Designing a minibinder against a LytTR family transcriptional regulator

The site on this LytTR family transcriptional regulator posed a problem of mixed chemistry. Aromatic and aliphatic side chains on its strands lay among acidic, basic and polar residues, several of them in loops. A binder had to cover the greasy parts while leaving the polar groups with a partner or with access to water. All structures and outcomes here were computed, and no statement about binding was tested by experiment.

Target sequence, possibly a single domain of the protein: MQTFFFVKEQGRYVRVDFASILFIEARSNYVQIVTGSRVFMCLVSMRQIEKLLPADSFCRVHRSYIVGISSIQSFDKERIYLDDRMIPIGDRYRSALHRSVTMVRCKNGDSVLMGEEDESFVLMDDED

Starting binder, 81 residues: PIKYARSPAEEAAEREEAKKVLAEVRRIFNSLSPEQQAEAKRYMAQYGLDIDKAGYGQAFGLYLALEDYLDDTRDYRRLLQ

Predicted structure:
Amino acid sequence: MQTFFFVKEQGRYVRVDFASILFIEARSNYVQIVTGSRVFMCLVSMRQIEKLLPADSFCRVHRSYIVGISSIQSFDKERIYLDDRMIPIGDRYRSALHRSVTMVRCKNGDSVLMGEEDESFVLMDDED
Amino acid sequence: PIKYARSPAEEAAEREEAKKVLAEVRRIFNSLSPEQQAEAKRYMAQYGLDIDKAGYGQAFGLYLALEDYLDDTRDYRRLLQ
């Protein structure tokens, strides 16, 4: 199983390791693959490149962003924080992010291993 | 300080580069024969790109598409010089 793909750049294919990818940003008609060392530009759609990436290592978090899960330092309801950047979380993508990461519940919180947990969300506030 | 995915400085630098890239794309495109221009436009169109209506936001996409076209036709000199 491959851990990289090749991106065409000036007549040659250049290796991009999946582990090096911090995030991918959609532009008008191409995507930018942002790594720790450089940015690659690629004539593919977000849908196409999402299919080429390991689903357990990358998450589509916004119509314009795919993030490498290992590059996430923290996140809240609206933003993902990388080292020196933030990436917005689209409303329609938030549940997919929560299913893609393991969240440890500390107390009275409702996040207990998102995606596969018993939906112990806001139990104390569950009222009619 | 934390910034959205791209800093303002990075965006400004990309915009300046996009201006240069678009000018280069147009220079190379205009150097092609009319037949090659028509074929290059069809190639660009398959990616949703139109060189006649392009703004700076499409500059890099156009360059990538033109590079692929010239690579397929083995006219590397127009891109690599």

In the starting model, the binder's N-terminal loop ran alongside target Arg85 and Met86, and its first helix offered glutamates to target Arg27 and Arg85. Its third helix lay across target Tyr30, Met41 and Leu43 and reached target Lys8. Each mutant was made from, and compared with, the best design up to that point, called the template. All swaps were in the binder.

Mutant 1. Lys3→Ser left the predicted binding about where it was. Lys3, in the N-terminal loop, had held target Met86 through a hydrogen bond between the two backbones, and serine kept that bond. The long, charged side chain apparently contributed little. The starting design remained the template.

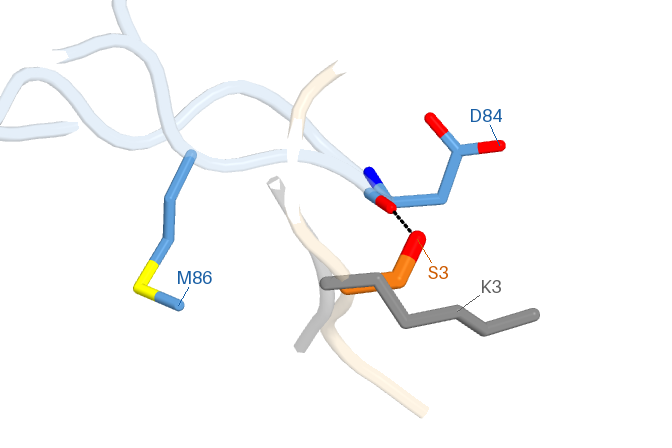
Lys3→Ser near target Asp84 and Met86, with the old side chain in gray, the new one in orange and target residues in blue. Here and below, any dashes link polar atoms that lie close in one sampled model; the text counts only contacts that most of the models share.

Mutant 2. With Glu67→Arg, in the third helix, computed binding was essentially unchanged. Arginine still lay against target Gln10 but lacked the glutamate's hydrogen bond to its backbone. Salt bridges from binder Glu10 to target Arg85, and from binder Asp68 and Asp71 to target Lys8, also disappeared. Asp68 instead packed against Lys8, and Asp71 hydrogen-bonded to the backbone of target Gly11. These polar contacts seemed exchangeable, and the swap was not kept.

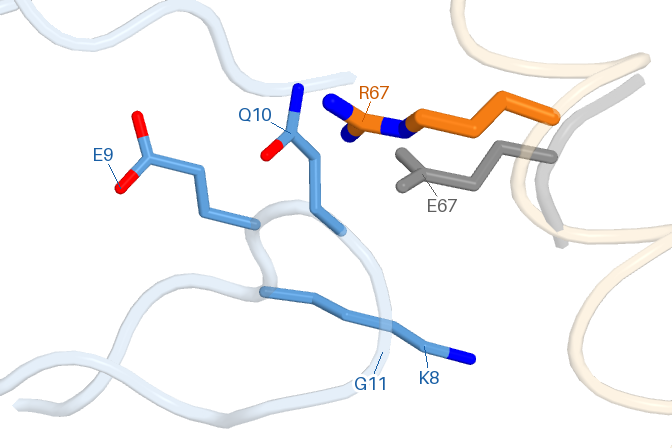
Glu67→Arg beside target Lys8, Glu9, Gln10 and Gly11.

Mutant 3. Ala65→Lys underperformed in silico. The alanine, on the third helix, had only grazed target Leu43, and the lysine mutant could not be placed reliably on the target. A charge beside that hydrophobic side chain may have been costly to shield from water. Alanine stayed in the template.

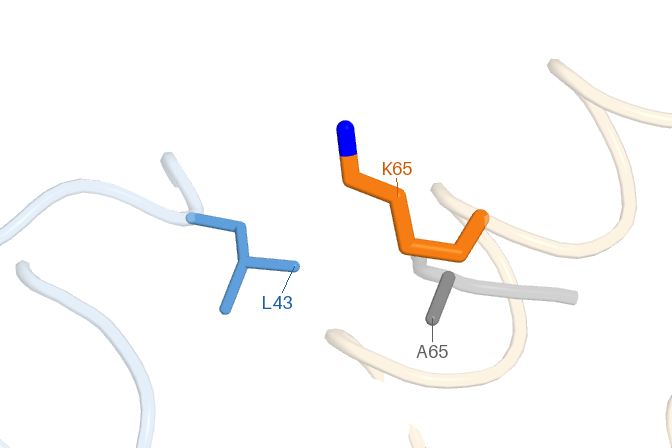
Ala65→Lys next to target Leu43.

Mutant 4. The calculation had no real preference for or against Gln58→Arg. This third-helix glutamine had scarcely reached target Ser28 and Asn29, whereas arginine hydrogen-bonded to both and leaned on Ser28. Hydrogen bonds at an exposed loop often just replace bonds to water, which could explain the lack of gain. The template was unchanged.

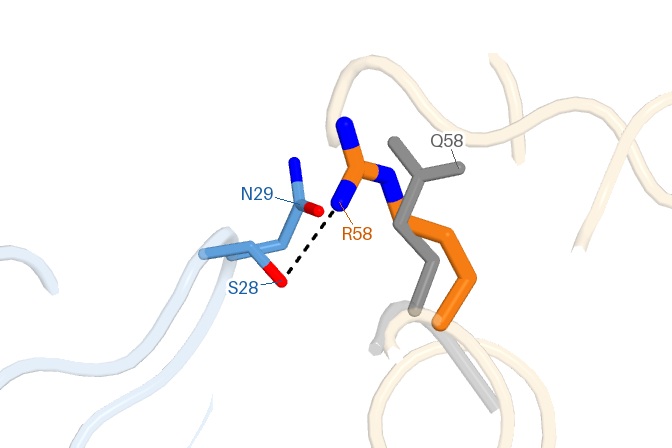
Gln58→Arg at target Ser28 and Asn29.

Mutant 5. Lys3→Ser, Tyr4→Val and Leu49→Ser together were predicted to bind better. In the N-terminal loop, position 3 lost its backbone bond to target Met86, and Val4 packed against target Arg85 and Met86 where tyrosine had covered Met86 and Pro88. Ser49, in the loop after the second helix, touched target Asn29 as leucine had. Binder Gln58 gained packing and a backbone hydrogen bond with Asn29, while binder Tyr47 lost its bond to that residue. Lys3→Ser had been neutral alone, but the gain could not be assigned to any one swap. This mutant became the template.

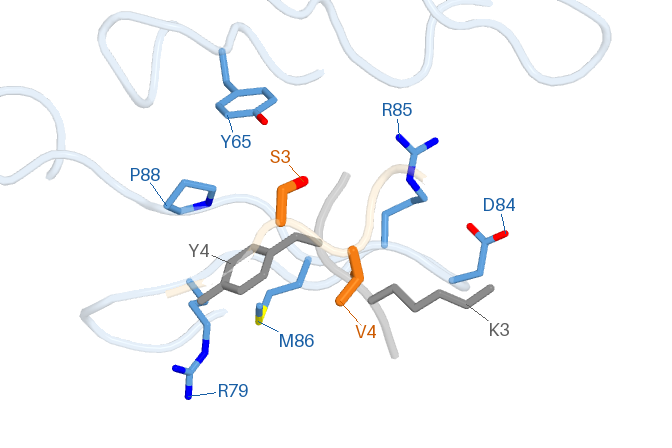
Tyr4→Val and Lys3→Ser with target residues including Arg85, Met86 and Pro88.

Mutant 6. Arg6→Leu, Gly57→Ala and Leu62→Glu, made together, were strongly disfavored by the calculation. No dependable pose emerged. Leucine could not replace the salt bridge from Arg6, in the N-terminal loop, to target Glu25. On the third helix, Gly57 had brushed target Ser28, Asn29 and Tyr30, and Leu62 had brushed Asn29. Lost charge pairing, crowding or the new acid could each have contributed, and all three swaps were dropped.

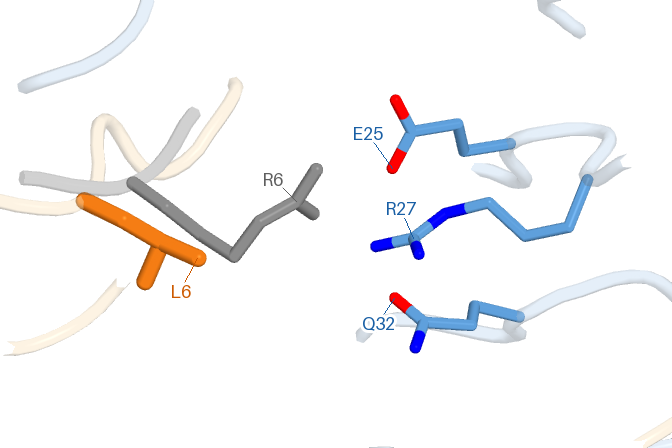
Arg6→Leu near target Glu25, Arg27 and Gln32, with the mutant laid onto the template's pose.

Mutant 7. Ile2→Leu made no appreciable difference to the modelled interface. Isoleucine had no lasting target contact in this template, and leucine only skimmed target Met86. Rearranging the branch of a side chain so near the chain's end probably buried little extra surface. Ile2 was retained.

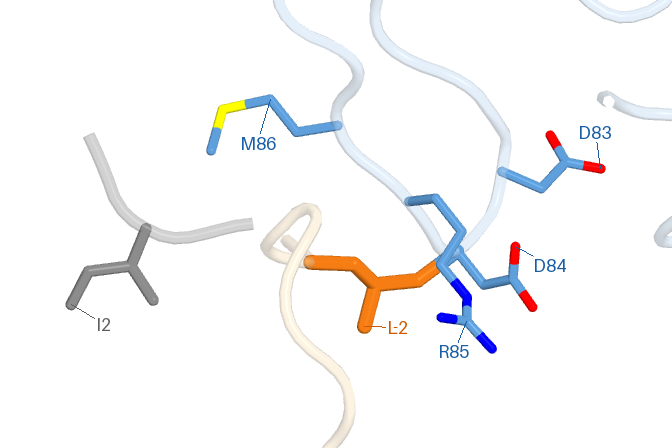
Ile2→Leu near target Asp83, Asp84, Arg85 and Met86, with the template binder laid onto the new pose.

Mutant 8. Val4→Ala performed on a par with the template in silico. Valine had rested on target Arg85 and Met86. Alanine packed against target Tyr65 and Ile87 and used its backbone to hydrogen-bond with Arg85 and Met86. The loop seemed able to resettle around a smaller residue without net benefit, so Val4 stayed.

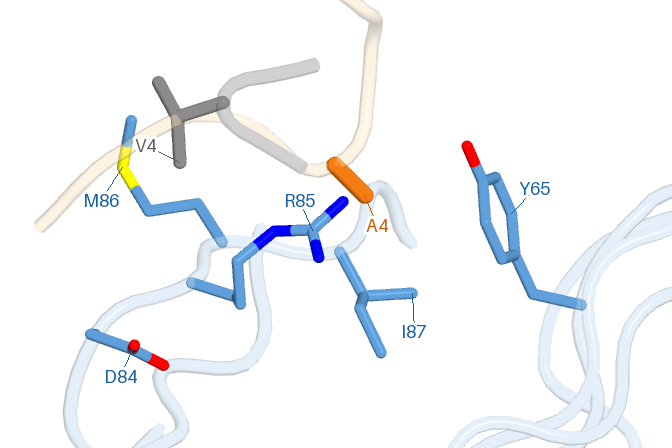
Val4→Ala among target Tyr65, Arg85, Met86 and Ile87.

Mutant 9. Computed binding went up with Ala5→Val. In the template, this loop alanine had offered only a backbone hydrogen bond to target Arg85. Valine kept it and added packing against target Phe23 and Tyr65. Its compact, branched side chain probably covered the aromatic patch more fully, and valine also suits an extended backbone. The swap was carried forward.

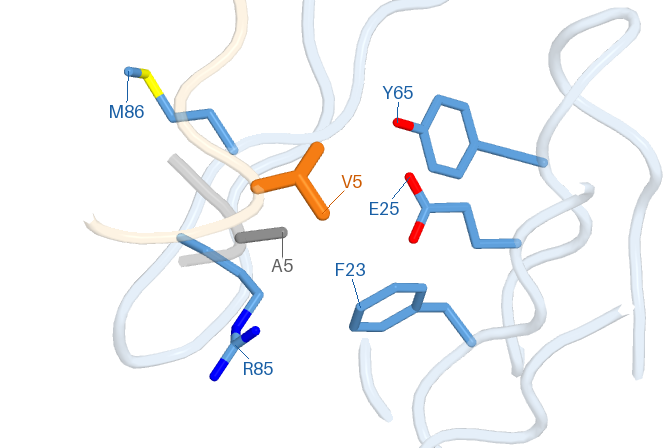
Ala5→Val with target Phe23, Glu25, Tyr65, Arg85 and Met86.

Mutant 10. Ile2→Ser was predicted to bind about as well as the template. Isoleucine had made only glancing contact with target Arg79 and Met86, and serine made none that persisted. Together with the leucine result, this suggested that the side chain at position 2 mattered little. The swap was not adopted.

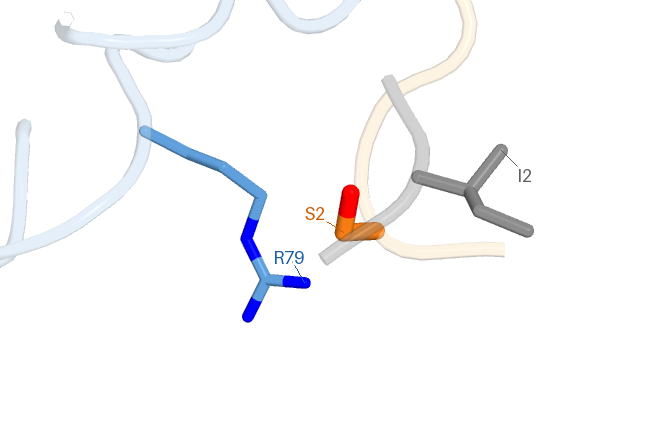
Ile2→Ser near target Arg79.

Mutant 11. The modelled interface improved with Ser3→Tyr. Serine had by now been hydrogen-bonding to the backbone of target Met86 and touching target Pro88. Tyrosine paired its own backbone with those of target Asp84 and Met86, and binder Val5 gained a backbone bond to Met86 as well. The benefit may therefore have come from better strand-like pairing of the whole loop. This mutant became the template.

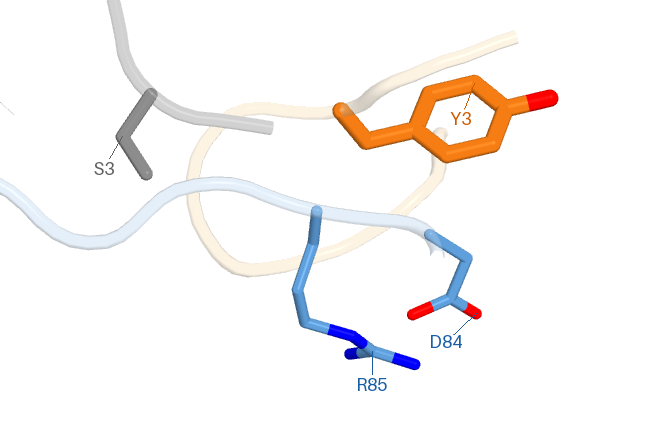
Ser3→Tyr beside target Asp84 and Arg85, with the template binder laid onto the new pose.

Mutant 12. Asp71→Glu, on the third helix, neither raised nor lowered computed binding noticeably. Both acids formed a salt bridge with target Lys8, whose flexible side chain could presumably accommodate either length. Elsewhere, binder Ser49 lost a hydrogen bond to target Asn29. Aspartate was kept.

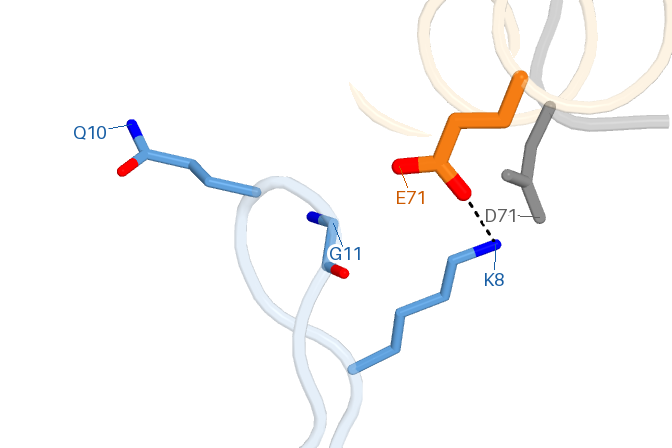
Asp71→Glu near target Lys8, Gln10 and Gly11.

Mutant 13. Arg6→Phe was predicted to bind far worse. The mutant had no convincing placement on the target. Arginine had paired with target Glu25, despite sitting close to the like charge of target Arg27, and an aromatic ring could offer Glu25 no countercharge. This single swap suggested that the salt bridge outweighed the repulsion, and that losing Arg6 might have been enough to explain mutant 6. The template kept its arginine.

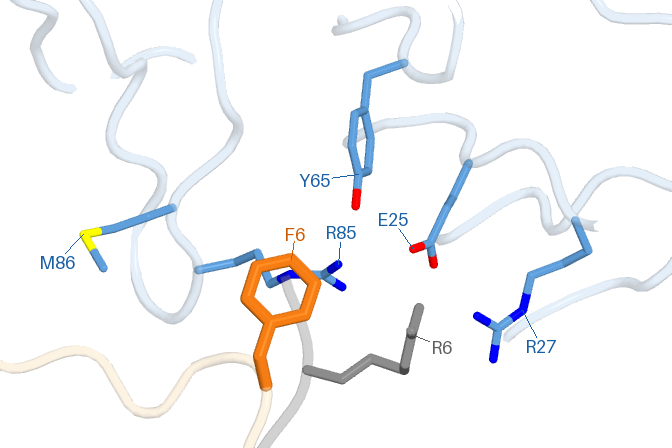
Arg6→Phe with target residues including Glu25, Arg27 and Tyr65.

Mutant 14. Ala65→Met outperformed the template in silico. Where alanine had hardly reached target Leu43, methionine packed against both Leu43 and target Asn29. Binder Glu67 gained packing on target Gln10, while binder Gly57 lost a backbone hydrogen bond to target Ser28. Methionine is long and flexible like the lysine tried earlier, so the contrast suggested that this spot had room for length but not for a positive charge. Met65 entered the template.

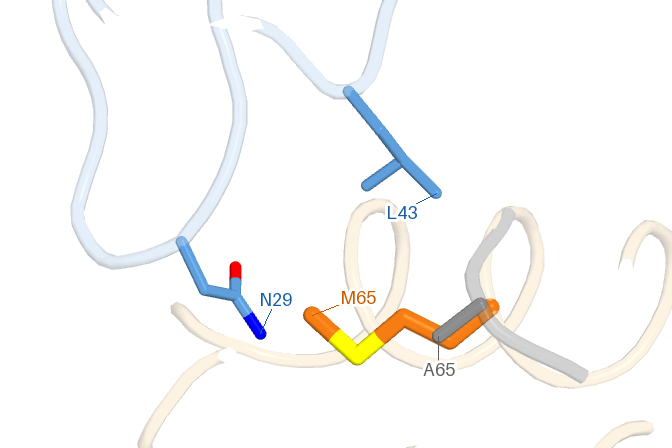
Ala65→Met beside target Asn29 and Leu43.

Mutant 15. The modelled interface deteriorated sharply with Val5→Pro. Proline still touched target Tyr65, but it lost valine's packing on target Phe23 and its backbone bonds to target Arg85 and Met86. Binder Tyr3 also lost its backbone bond to Met86, and binder Ile2 came away from Arg85 and Met86. Proline has no amide hydrogen and restricts the backbone, which probably disrupted the pairing along the loop. Val5 stayed.

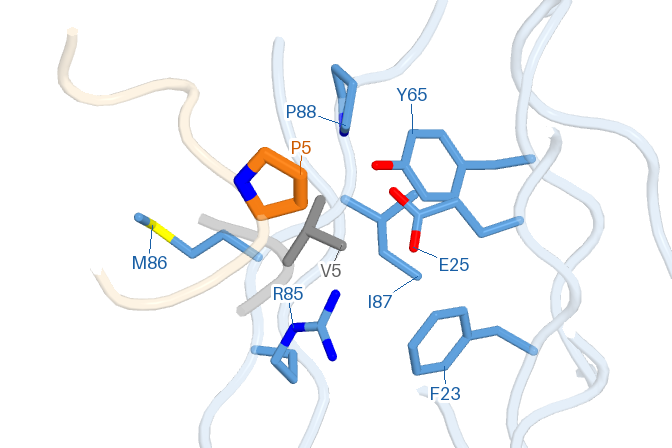
Val5→Pro with target residues including Phe23, Tyr65, Arg85 and Met86.

Mutant 16. Leu64→Glu sent computed binding down steeply. From the third helix, leucine had nestled among target Tyr30, Met41, Cys42 and Leu43, and the glutamate mutant yielded no trustworthy pose. The likely cost was losing that packing while forcing a carboxylate onto a largely nonpolar surface. The swap was discarded.

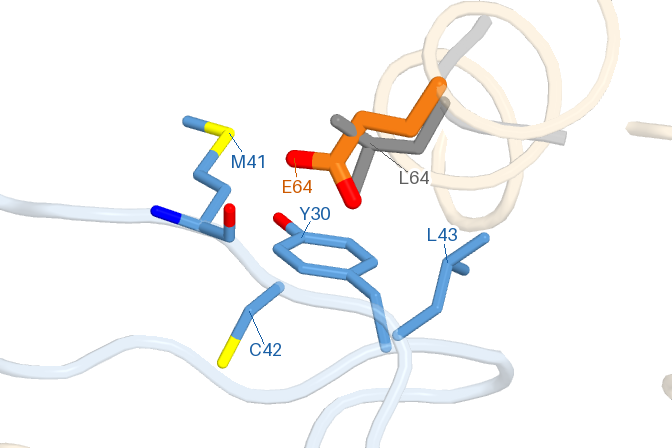
Leu64→Glu at target Tyr30, Met41, Cys42 and Leu43, with the mutant laid onto the template's pose.

Mutant 17. Asp52→Ser, Gln58→Ala and Gly61→Ala in combination underperformed by a wide margin in silico. Loop position 52 had no persistent target contact before or after. On the third helix, Ala58 lost the glutamine's packing and backbone bond with target Asn29. Ala61 pressed on target Tyr30, where glycine had lightly touched Asn29, Tyr30 and Leu43. Binder Glu14 also lost its hydrogen bond to target Gln32, and binder Leu64 left target Cys42. The added methyl at position 61 may have propped the helix away, but no swap was tested alone, and none was kept.

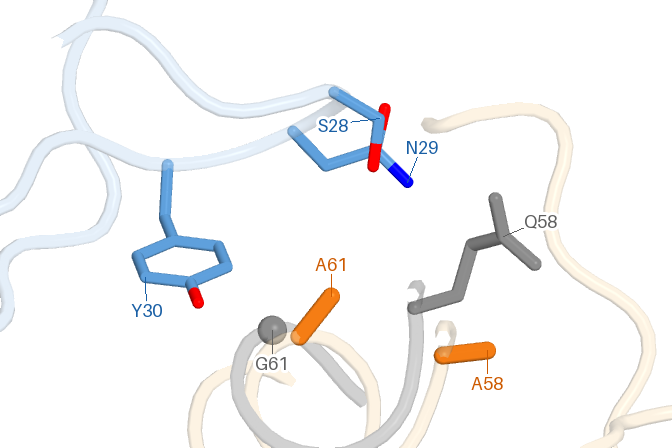
Gly61→Ala and Gln58→Ala near target Ser28, Asn29 and Tyr30.

Mutant 18. Val5→Leu, Ser49→Tyr and Gly61→Ser together were predicted to bind much worse. The binder could not be positioned with any certainty. Val5 had fitted against target Phe23 and Tyr65, Ser49 had hydrogen-bonded to target Asn29, and Gly61 had lain close to target Asn29, Tyr30 and Leu43. Every swap added bulk, so crowding was plausible, though its source could not be identified. The template stood.

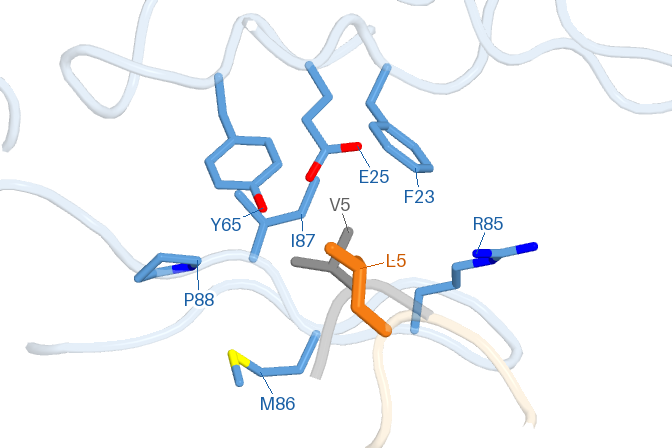
Val5→Leu with target residues including Phe23, Tyr65, Arg85 and Met86.

The best design overall was mutant 14, which carried Lys3→Tyr, Tyr4→Val, Ala5→Val, Leu49→Ser and Ala65→Met relative to the start. It was predicted to bind far better than the starting design, and its interface was modelled with confidence. In the final model, Tyr3 also packed against and hydrogen-bonded to target Asp84 and Arg85.

Final binder: PIYVVRSPAEEAAEREEAKKVLAEVRRIFNSLSPEQQAEAKRYMAQYGSDIDKAGYGQAFGLYLMLEDYLDDTRDYRRLLQ

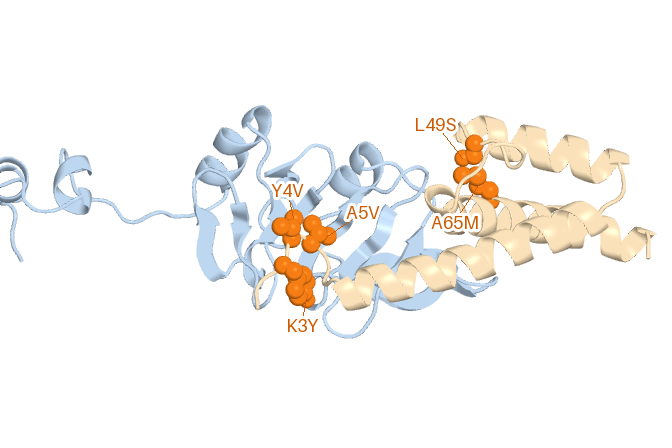
The whole final complex, with the target in pale blue, the binder in pale orange and the side chains that differ from the start as orange spheres.

For this target, the predictions favored an N-terminal loop that paired its backbone with target Met86 and its neighbors. That loop did best with tyrosine at binder position 3, a compact hydrophobic valine at 5 against target Phe23 and Tyr65, and arginine at 6 opposite target Glu25. On the third helix, they favored nonpolar side chains, with Leu64 and Met65 joining Phe60 over the surface formed by target Tyr30, Met41 and Leu43. Binder Glu10, Glu14, Asp68 and Asp71 supplied acids to target Arg85, Arg27 and Lys8, although the first two were never swapped and the bridges to Lys8 appeared replaceable. Positions 2, 4, 67 and 71 tolerated the alternatives tried.

The predictions argued against proline at binder position 5, a hydrophobic replacement for Arg6, an acid at 64 and lysine at 65. They also suggested keeping glycine at 57 and 61, where the helix passed close to the target, though that evidence came only from combined swaps.